The target is integration host factor subunit alpha from Alphaproteobacteria.

Target sequence: MKGDTLTRADLCEAVHEEVGLSRHECSQLVERTLDLVAEALERGETVKLSGFGVFQVRDKRARMGRNPKTGEPAAIDPRRVISFRASQIMKSRVDGSNGAGHAG

Starting minibinder sequence: ERERHLRILARPRAVARPAEVNFGPPRSEIHALEQAIPAFVVGIFMRAARATGSPRRERQFALAFGEAVRESLRERGLEFRIQ

Backbone model:
């Protein structure tokens, strides 16, 4: 048992267990998903995956830094920082708030 | 369901709400299905995470996916941090 950390292989296994496609097909589905999400993030767009989580893109402003190869002062391009947050649906189930089920 | 599928693929109009899937509007049903692939696959992860019955496991699935996205972005030469 590997402890608490899940890997990409665990994601592929989850797909395989749920839909019964071949390992290759499951791996391709996972890879395609990653590609589509990455492409969206490359464009600077937020990616919300319904019921799962949100990837937010935050563009950090340019600032002065140094060229790591030459040591010369250079403007550092705005950095793109990705943050991921699990969905509120998952948070609600973790903390036990059951408003969705009873407030009906 | 078809309307939710199409809405997932629609471009955001409100500044405050991000798109659930950041592709342009679908031009055909085939394009709509392809653009729904991330939601479909992640839905499978959600079912698998729920089957464990462990909220910690559900978060671990989400984090593993986030790390896989980070790796994919690094392979594309992009610098990103999770959280």
């Amino acid at each position: 048992m590997k402890g608490d950390t899940l890997t990409r292989a665990d994601l592929c296994e989850a797909v395989h267990e749920e839909v019964g496609l071949s390992r290759h097909e499951c791996s391709q589905l996972v890879e395609r998903t990653l590609d589509l999400v990455a492409e969206a993030l490359e464009r600077g767009e937020t990616v919300k995956l319904s019921g799962f989580g949100v990837f937010q893109v935050r563009d950090k402003r340019a600032r002065m830094g140094r060229n790591p190869k030459t040591g010369e002062p250079a403007a550092i391009d705005p950095r793109r920082v990705i943050s991921f947050r699990a969905s509120q649906i998952m948070k609600s189930r973790v903390d036990g708030s059951n408003g969705a089920g009873h407030a009906g | 369901e078809r309307e939710r599928h199409l809405r997932i693929l629609a471009r955001p109009r409100a500044v405050a709400r991000p798109a659930e899937v950041n592709f342009g509007p679908p031009r055909s049903e085939i394009h709509a299905l392809e653009q729904a692939i991330p939601a479909f696959v992640v839905g499978i992860f959600m079912r698998a995470a729920r089957a464990t019955g462990s909220p910690r496991r559900e978060r671990q699935f989400a984090l593993a996916f986030g790390e896989a996205v980070r790796e994919s972005l690094r392979e594309r030469g992009l610098e990103f941090r999770i959280q």

All structures and outcomes here are computed predictions, plausible but untested by experiment.

Q: What does P38A do in the binder's second helix?

A: It is predicted to strengthen binding, and this mutant becomes the current lead. Binder Pro38 rests against target Leu36, whereas alanine meets target Thr33. Proline lacks the backbone NH that a helix uses for hydrogen bonding, so alanine may let this helix sit more comfortably.

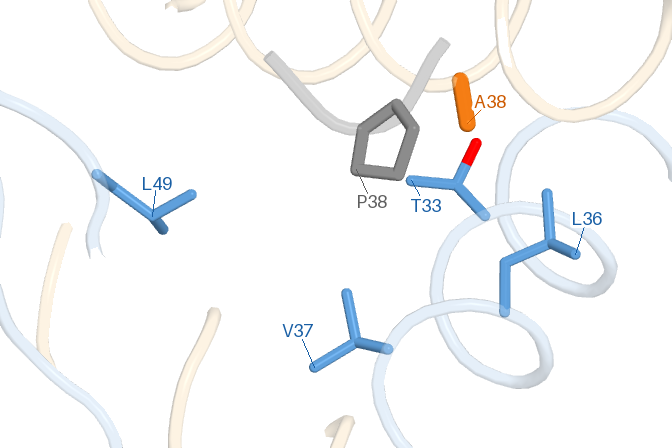
P38A is shown with the old side chain gray, the new one orange, and target Thr33, Leu36, Val37 and Leu49 blue. Here and below, any dashes link polar atoms that lie close in one sampled model; the text follows the consensus of the predictions, so the two can differ.

Q: How does R4Y fare in the first helix?

A: The predicted effect is neutral, so the lead stands. Binder Arg4 forms a salt bridge with target Glu25, which tyrosine only grazes. That charge pair appears dispensable.

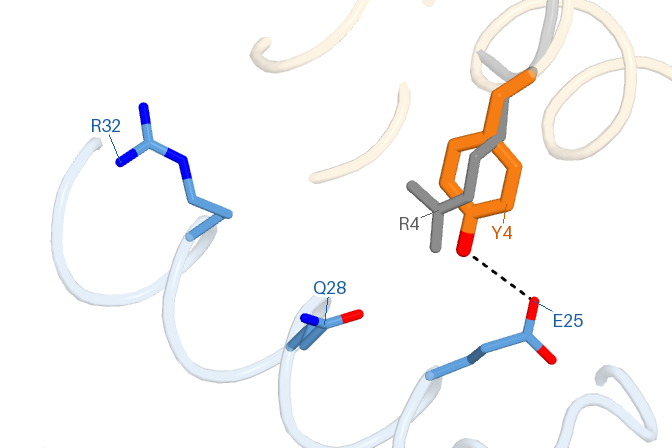
R4Y is shown beside target Glu25, Gln28 and Arg32.

Q: What about the loop mutation F23L?

A: The mutant is level by the score and is not kept. Like phenylalanine, leucine lies against target Leu36 and Val37, and the backbone hydrogen bond to target Arg43 persists. An aromatic ring seems unnecessary here.

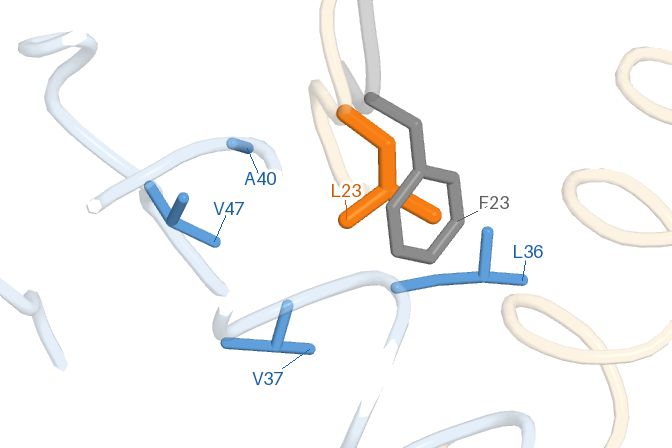
F23L appears with target Leu36, Val37, Ala40 and Val47.

Q: What happens when H31E and F45L in the second helix join E79D in the strand?

A: Predicted binding hardly changes, and the lead stays. Binder residue 31 trades a hydrogen bond to target Glu39 for a like-charge pairing. Binder Leu45 keeps target Leu11 and Val15 but loses Val30, while binder Asp79 gives up a salt bridge to target Arg79. Binder Phe65 gains contact with target Thr33 and Val37, which may compensate.

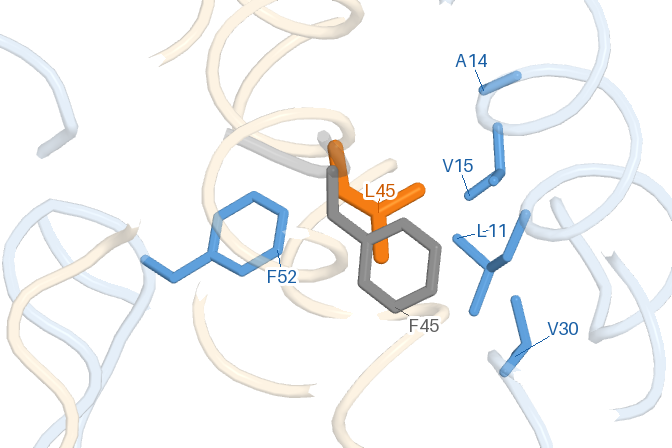
F45L is drawn among target Leu11, Val15, Val30 and Phe52.

Q: Does E20Q, in a loop, alter the interface?

A: The modelled interface is about as good as before, and the mutation is dropped. Both side chains merely brush target Lys48, Leu49 and Ser50, so the charge probably matters little.

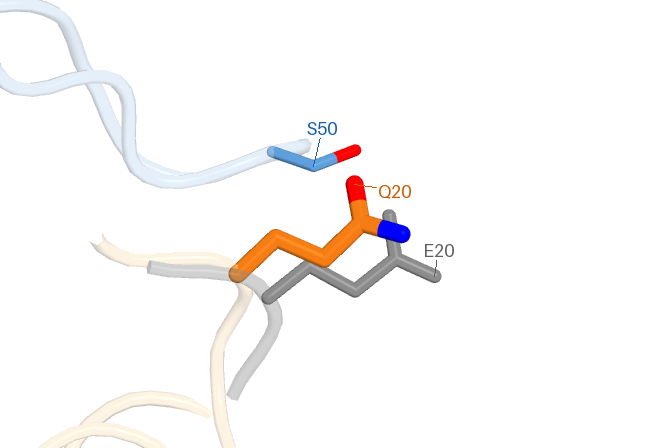
E20Q is shown near target Ser50.

Q: What is the effect of S72H in the third helix?

A: The mutant ties with the current lead and is set aside. Histidine keeps serine's hydrogen bond to target Asp35 and adds packing against target Leu34 and Asp35, with no evident benefit.

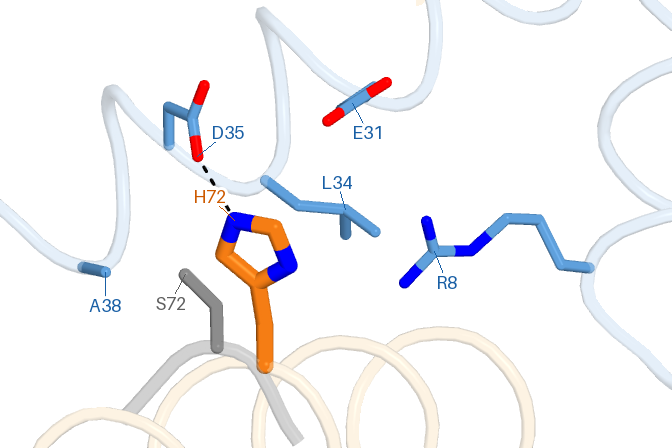
S72H appears with target Glu31, Leu34, Asp35 and Ala38.

Q: And L73Y, one position along?

A: Its predicted effect is neutral, so leucine stays. Either side chain touches target Ala38, Leu41 and Ile82, suggesting that this patch accepts a ring without needing one.

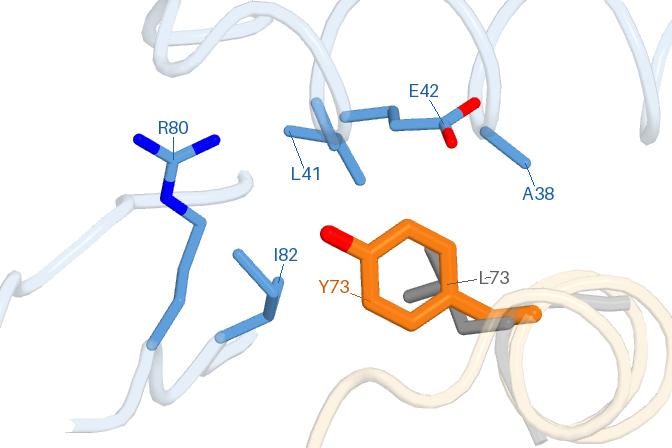
L73Y is drawn with target Ala38, Leu41, Glu42 and Ile82.

Q: What does E79D do alone?

A: Predicted binding stays about the same, and the lead is unchanged. Binder Glu79 has a salt bridge to target Arg79 and a backbone hydrogen bond to target Ile82. Both disappear with the shorter aspartate, so neither looks essential.

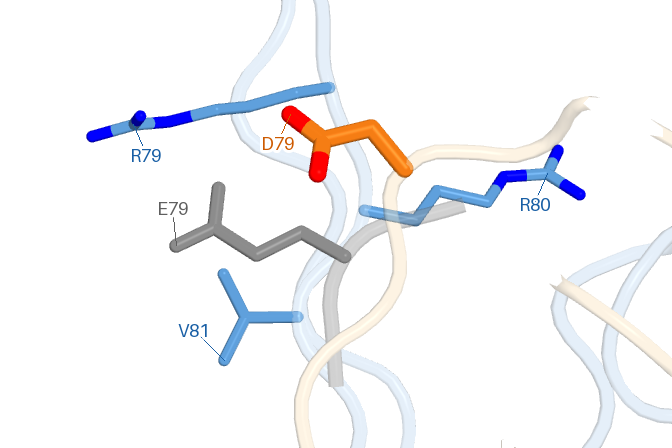
E79D is shown alongside target Arg79, Arg80 and Val81.

Q: How does F45L fare with the third-helix mutations F61Y and A68G?

A: The modelled interface improves, and all three pass into the current lead. Binder Leu45 exchanges target Val30 for Phe52. Binder Tyr61 also reaches that ring while keeping target Leu6 and Leu11, and binder Gly68 largely gives up alanine's contact with target Leu34. A better hydrophobic fit around target Phe52 could explain the gain, but no single mutation can be credited.

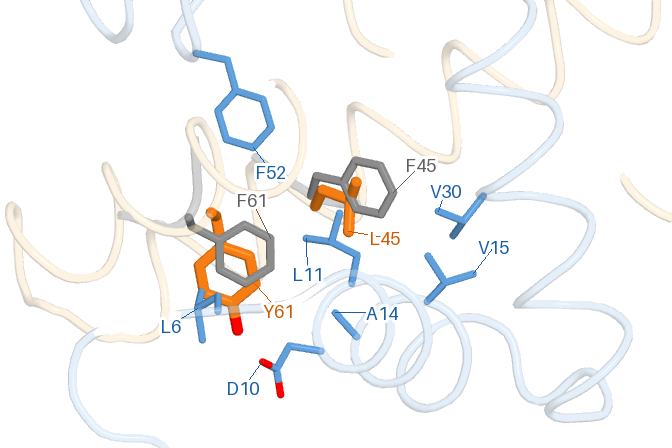
F45L and F61Y appear among target Leu6, Leu11, Val15 and Phe52.

Q: What follows from F65S, V69F and E71R, all in the third helix?

A: They are predicted to weaken binding greatly and are discarded. Binder Phe65 nestles among target Leu11, Thr33, Leu34, Val37, Leu49, Phe52 and Phe55, a pocket that small, polar serine leaves nearly empty. Binder Phe69 keeps valine's partners, while binder Arg71 brings positive charge near target Arg8. The vacated pocket is the likeliest cause, though crowding or repulsion may contribute.

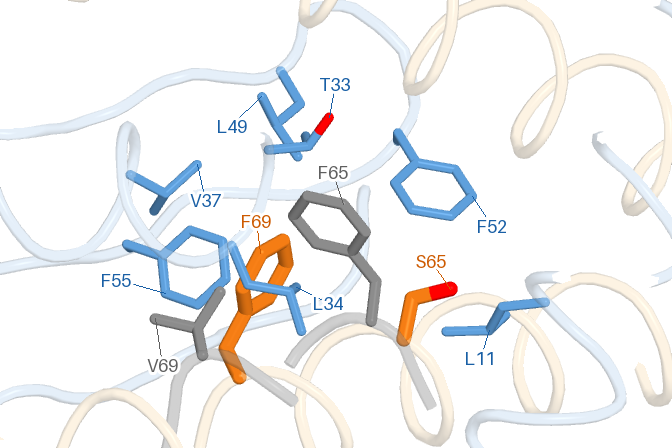
F65S and V69F are shown with target Leu11, Leu34, Val37, Phe52 and Phe55.

Q: What about the loop mutations R11L and V21Y together with A38Y?

A: This mutant is inferior by the score, so the lead holds. Binder Arg11 donates a hydrogen bond to the backbone of target Val19, whereas leucine touches target Leu21. Binder Tyr21 still meets target Leu49, and binder Tyr38 extends across target Thr33 and Leu36. Hydrogen bonds to target Glu39 and Arg43 also vanish. Added bulk may disturb the fit, but the causes cannot be separated.

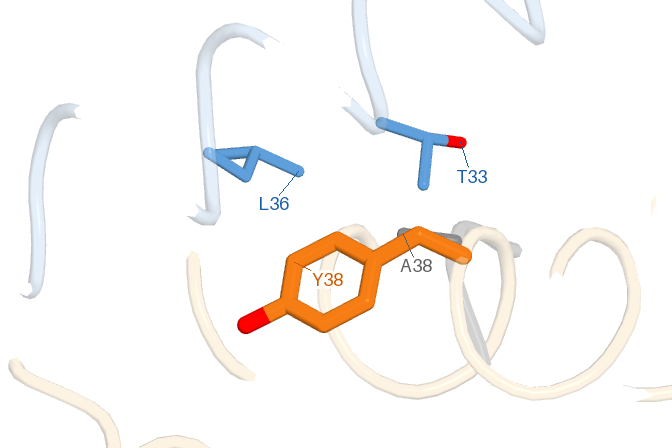
A38Y is drawn beside target Thr33 and Leu36.

Q: How do F23V in the loop, I37L in the second helix and R76V in the third combine?

A: Their predicted effect is neutral, and none is kept. Binder residue 23 moves from target Leu36 and Val37 to Ala40 and Val47, while binder residue 37 still only skims target Leu29. Replacing binder Arg76 removes salt bridges to target Glu39 and Glu42, a loss that new packing along the third helix may offset.

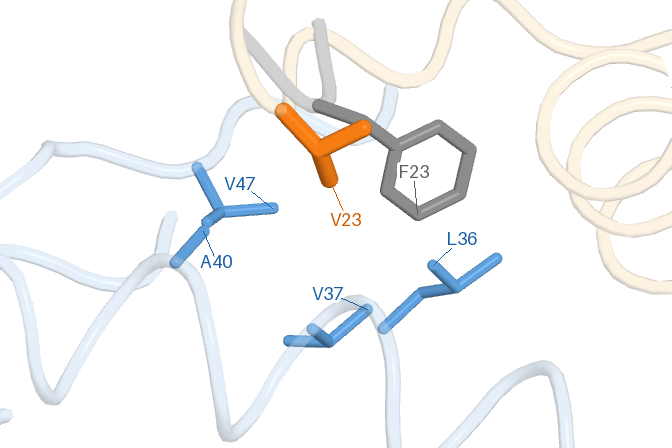
F23V appears with target Leu36, Val37, Ala40 and Val47.

Q: What do V21A, A38E and F65L do together?

A: The modelled interface deteriorates sharply, and the mutant is rejected. Binder Ala21 scarcely reaches valine's partner, target Leu49, and binder Glu38 puts a charge against target Arg32, Thr33 and Leu36. Binder Leu65 retains target Leu34, Leu49 and Phe52 but loses the rest of the pocket. Hydrophobicity without phenylalanine's size may be insufficient, although the other mutations could share the blame.

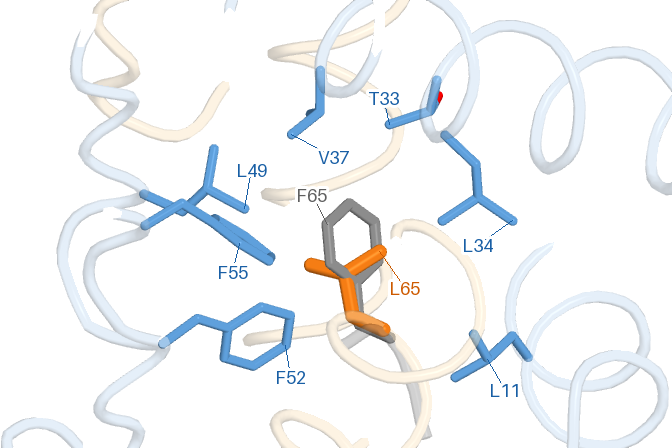
F65L is shown among target Leu11, Leu34, Val37, Leu49, Phe52 and Phe55.

Q: What comes of the loop mutation R13L?

A: It is level by the score and is not carried forward. Binder Arg13 has no lasting partner, whereas leucine finds target Leu29. Meanwhile binder Arg11 loses its hydrogen bond to target Val19, perhaps cancelling any gain.

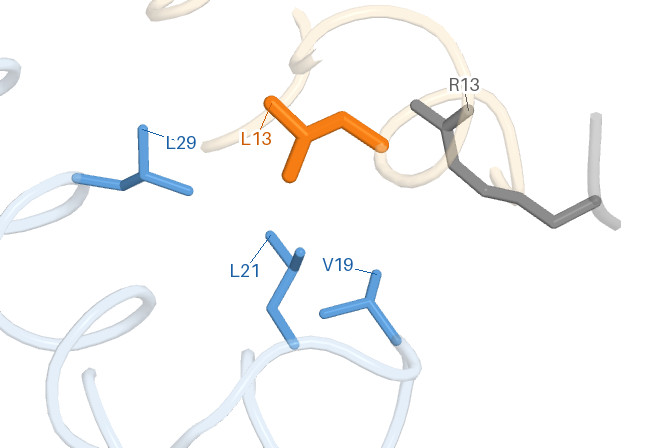
R13L is shown with target Val19, Leu21 and Leu29, the old binder overlaid on the new pose.

Q: How does F80L affect the binder's strand?

A: The predicted effect is positive, making this mutant the current lead. Leucine keeps phenylalanine's contacts with target Phe55, Ile82 and Phe84 and adds target Ser83. Binder Leu78 now touches target Ile82, and binder Ile82 meets target Phe84. The smaller side chain may let the strand settle more snugly, even though binder Glu79 loses its salt bridge and backbone hydrogen bond.

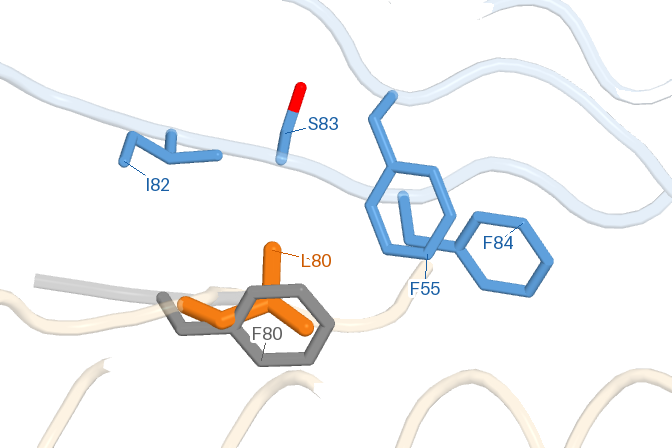
F80L is drawn with target Phe55, Ile82, Ser83 and Phe84.

Q: What happens with A62M in the third helix plus L80F and R81T in the strand?

A: They are predicted to weaken binding, so the lead stands. Binder Met62 reaches beyond target Phe52 to Phe84, Ala86 and Met90, and binder Thr81 preserves the backbone pairing with target Ile82 and Phe84. L80F reverses the preceding gain and plausibly accounts for some of the decline. The separate effects of the other two are unknown.

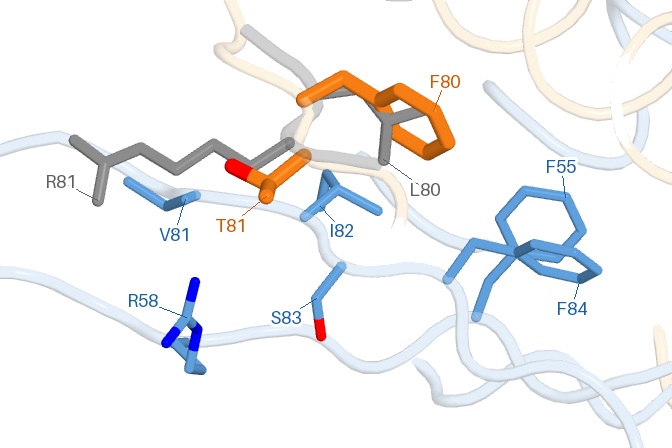
L80F and R81T appear with target Phe55, Ile82, Ser83 and Phe84.

Q: What about E34P and M46E in the second helix, with L78P in a loop?

A: The predicted effect is strongly negative, and none is retained. Binder Pro34 loses glutamate's salt bridge to target Arg32, binder Pro78 loses leucine's contacts with target Glu42 and Ile82, and the binder shifts position. Binder Glu46 gains a hydrogen bond to the backbone of target Gly51 but places a charge against target Phe52, where methionine lay. Helix strain, lost packing and the cost of burying a charge could all contribute.

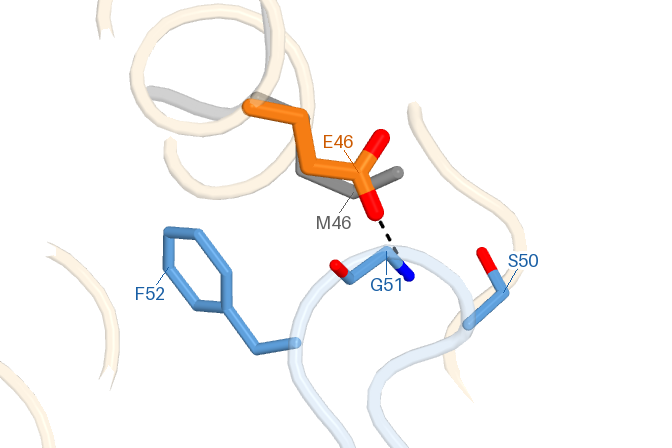
M46E is shown beside target Ser50, Gly51 and Phe52.

Q: How does S72R fare with the loop mutations A14D and G77D?

A: The modelled interface holds steady, and the lead is unchanged. Binder Arg72 replaces serine's hydrogen bond with salt bridges to target Glu31 and Asp35, but nearby target Arg8 may repel it. Neither new aspartate engages the target consistently.

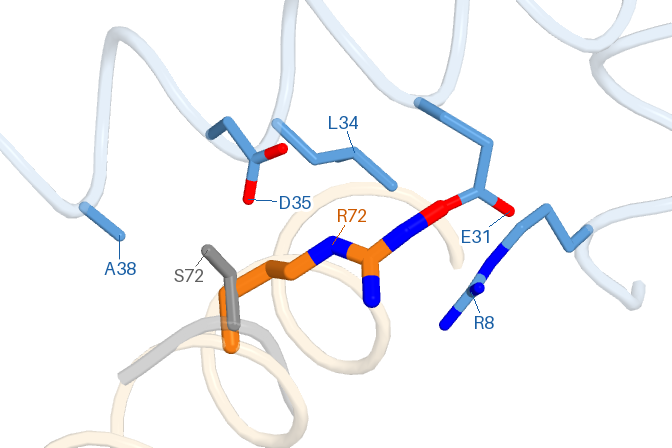
S72R is drawn with target Arg8, Glu31, Leu34 and Asp35.

The best design overall carries P38A, F45L, F61Y, A68G and F80L. It is far superior to the start by the score, and its interface is predicted with confidence.

Final sequence: ERERHLRILARPRAVARPAEVNFGPPRSEIHALEQAIAAFVVGILMRAARATGSPRRERQYALAFGEGVRESLRERGLELRIQ

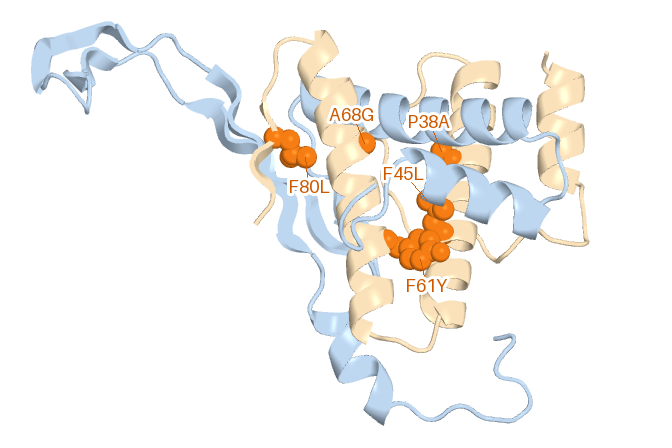
The final complex is shown with the target pale blue, the binder pale orange, and side chains that differ from the start as orange spheres.

The predictions favor a binder that fills this target's hydrophobic surface with closely fitted side chains. At the centre, binder Phe65 spans the pocket lined by target Leu11, Leu34, Val37, Leu49 and Phe55. Around target Phe52, they favor binder Leu45 and Tyr61, as a set with Gly68, alongside nonpolar Met46. Small, helix-friendly alanine suits binder position 38. Leucine suits binder position 80, in a strand whose backbone pairs with target Ile82 and Phe84.

Peripheral salt bridges appear to matter less, since several come or go with little predicted effect. The changes to avoid, each seen only in combination, are shrinking binder Phe65, adding bulk or charge at binder position 38, placing a charge against target Phe52, and introducing proline into the binder's second helix or the loop before its strand.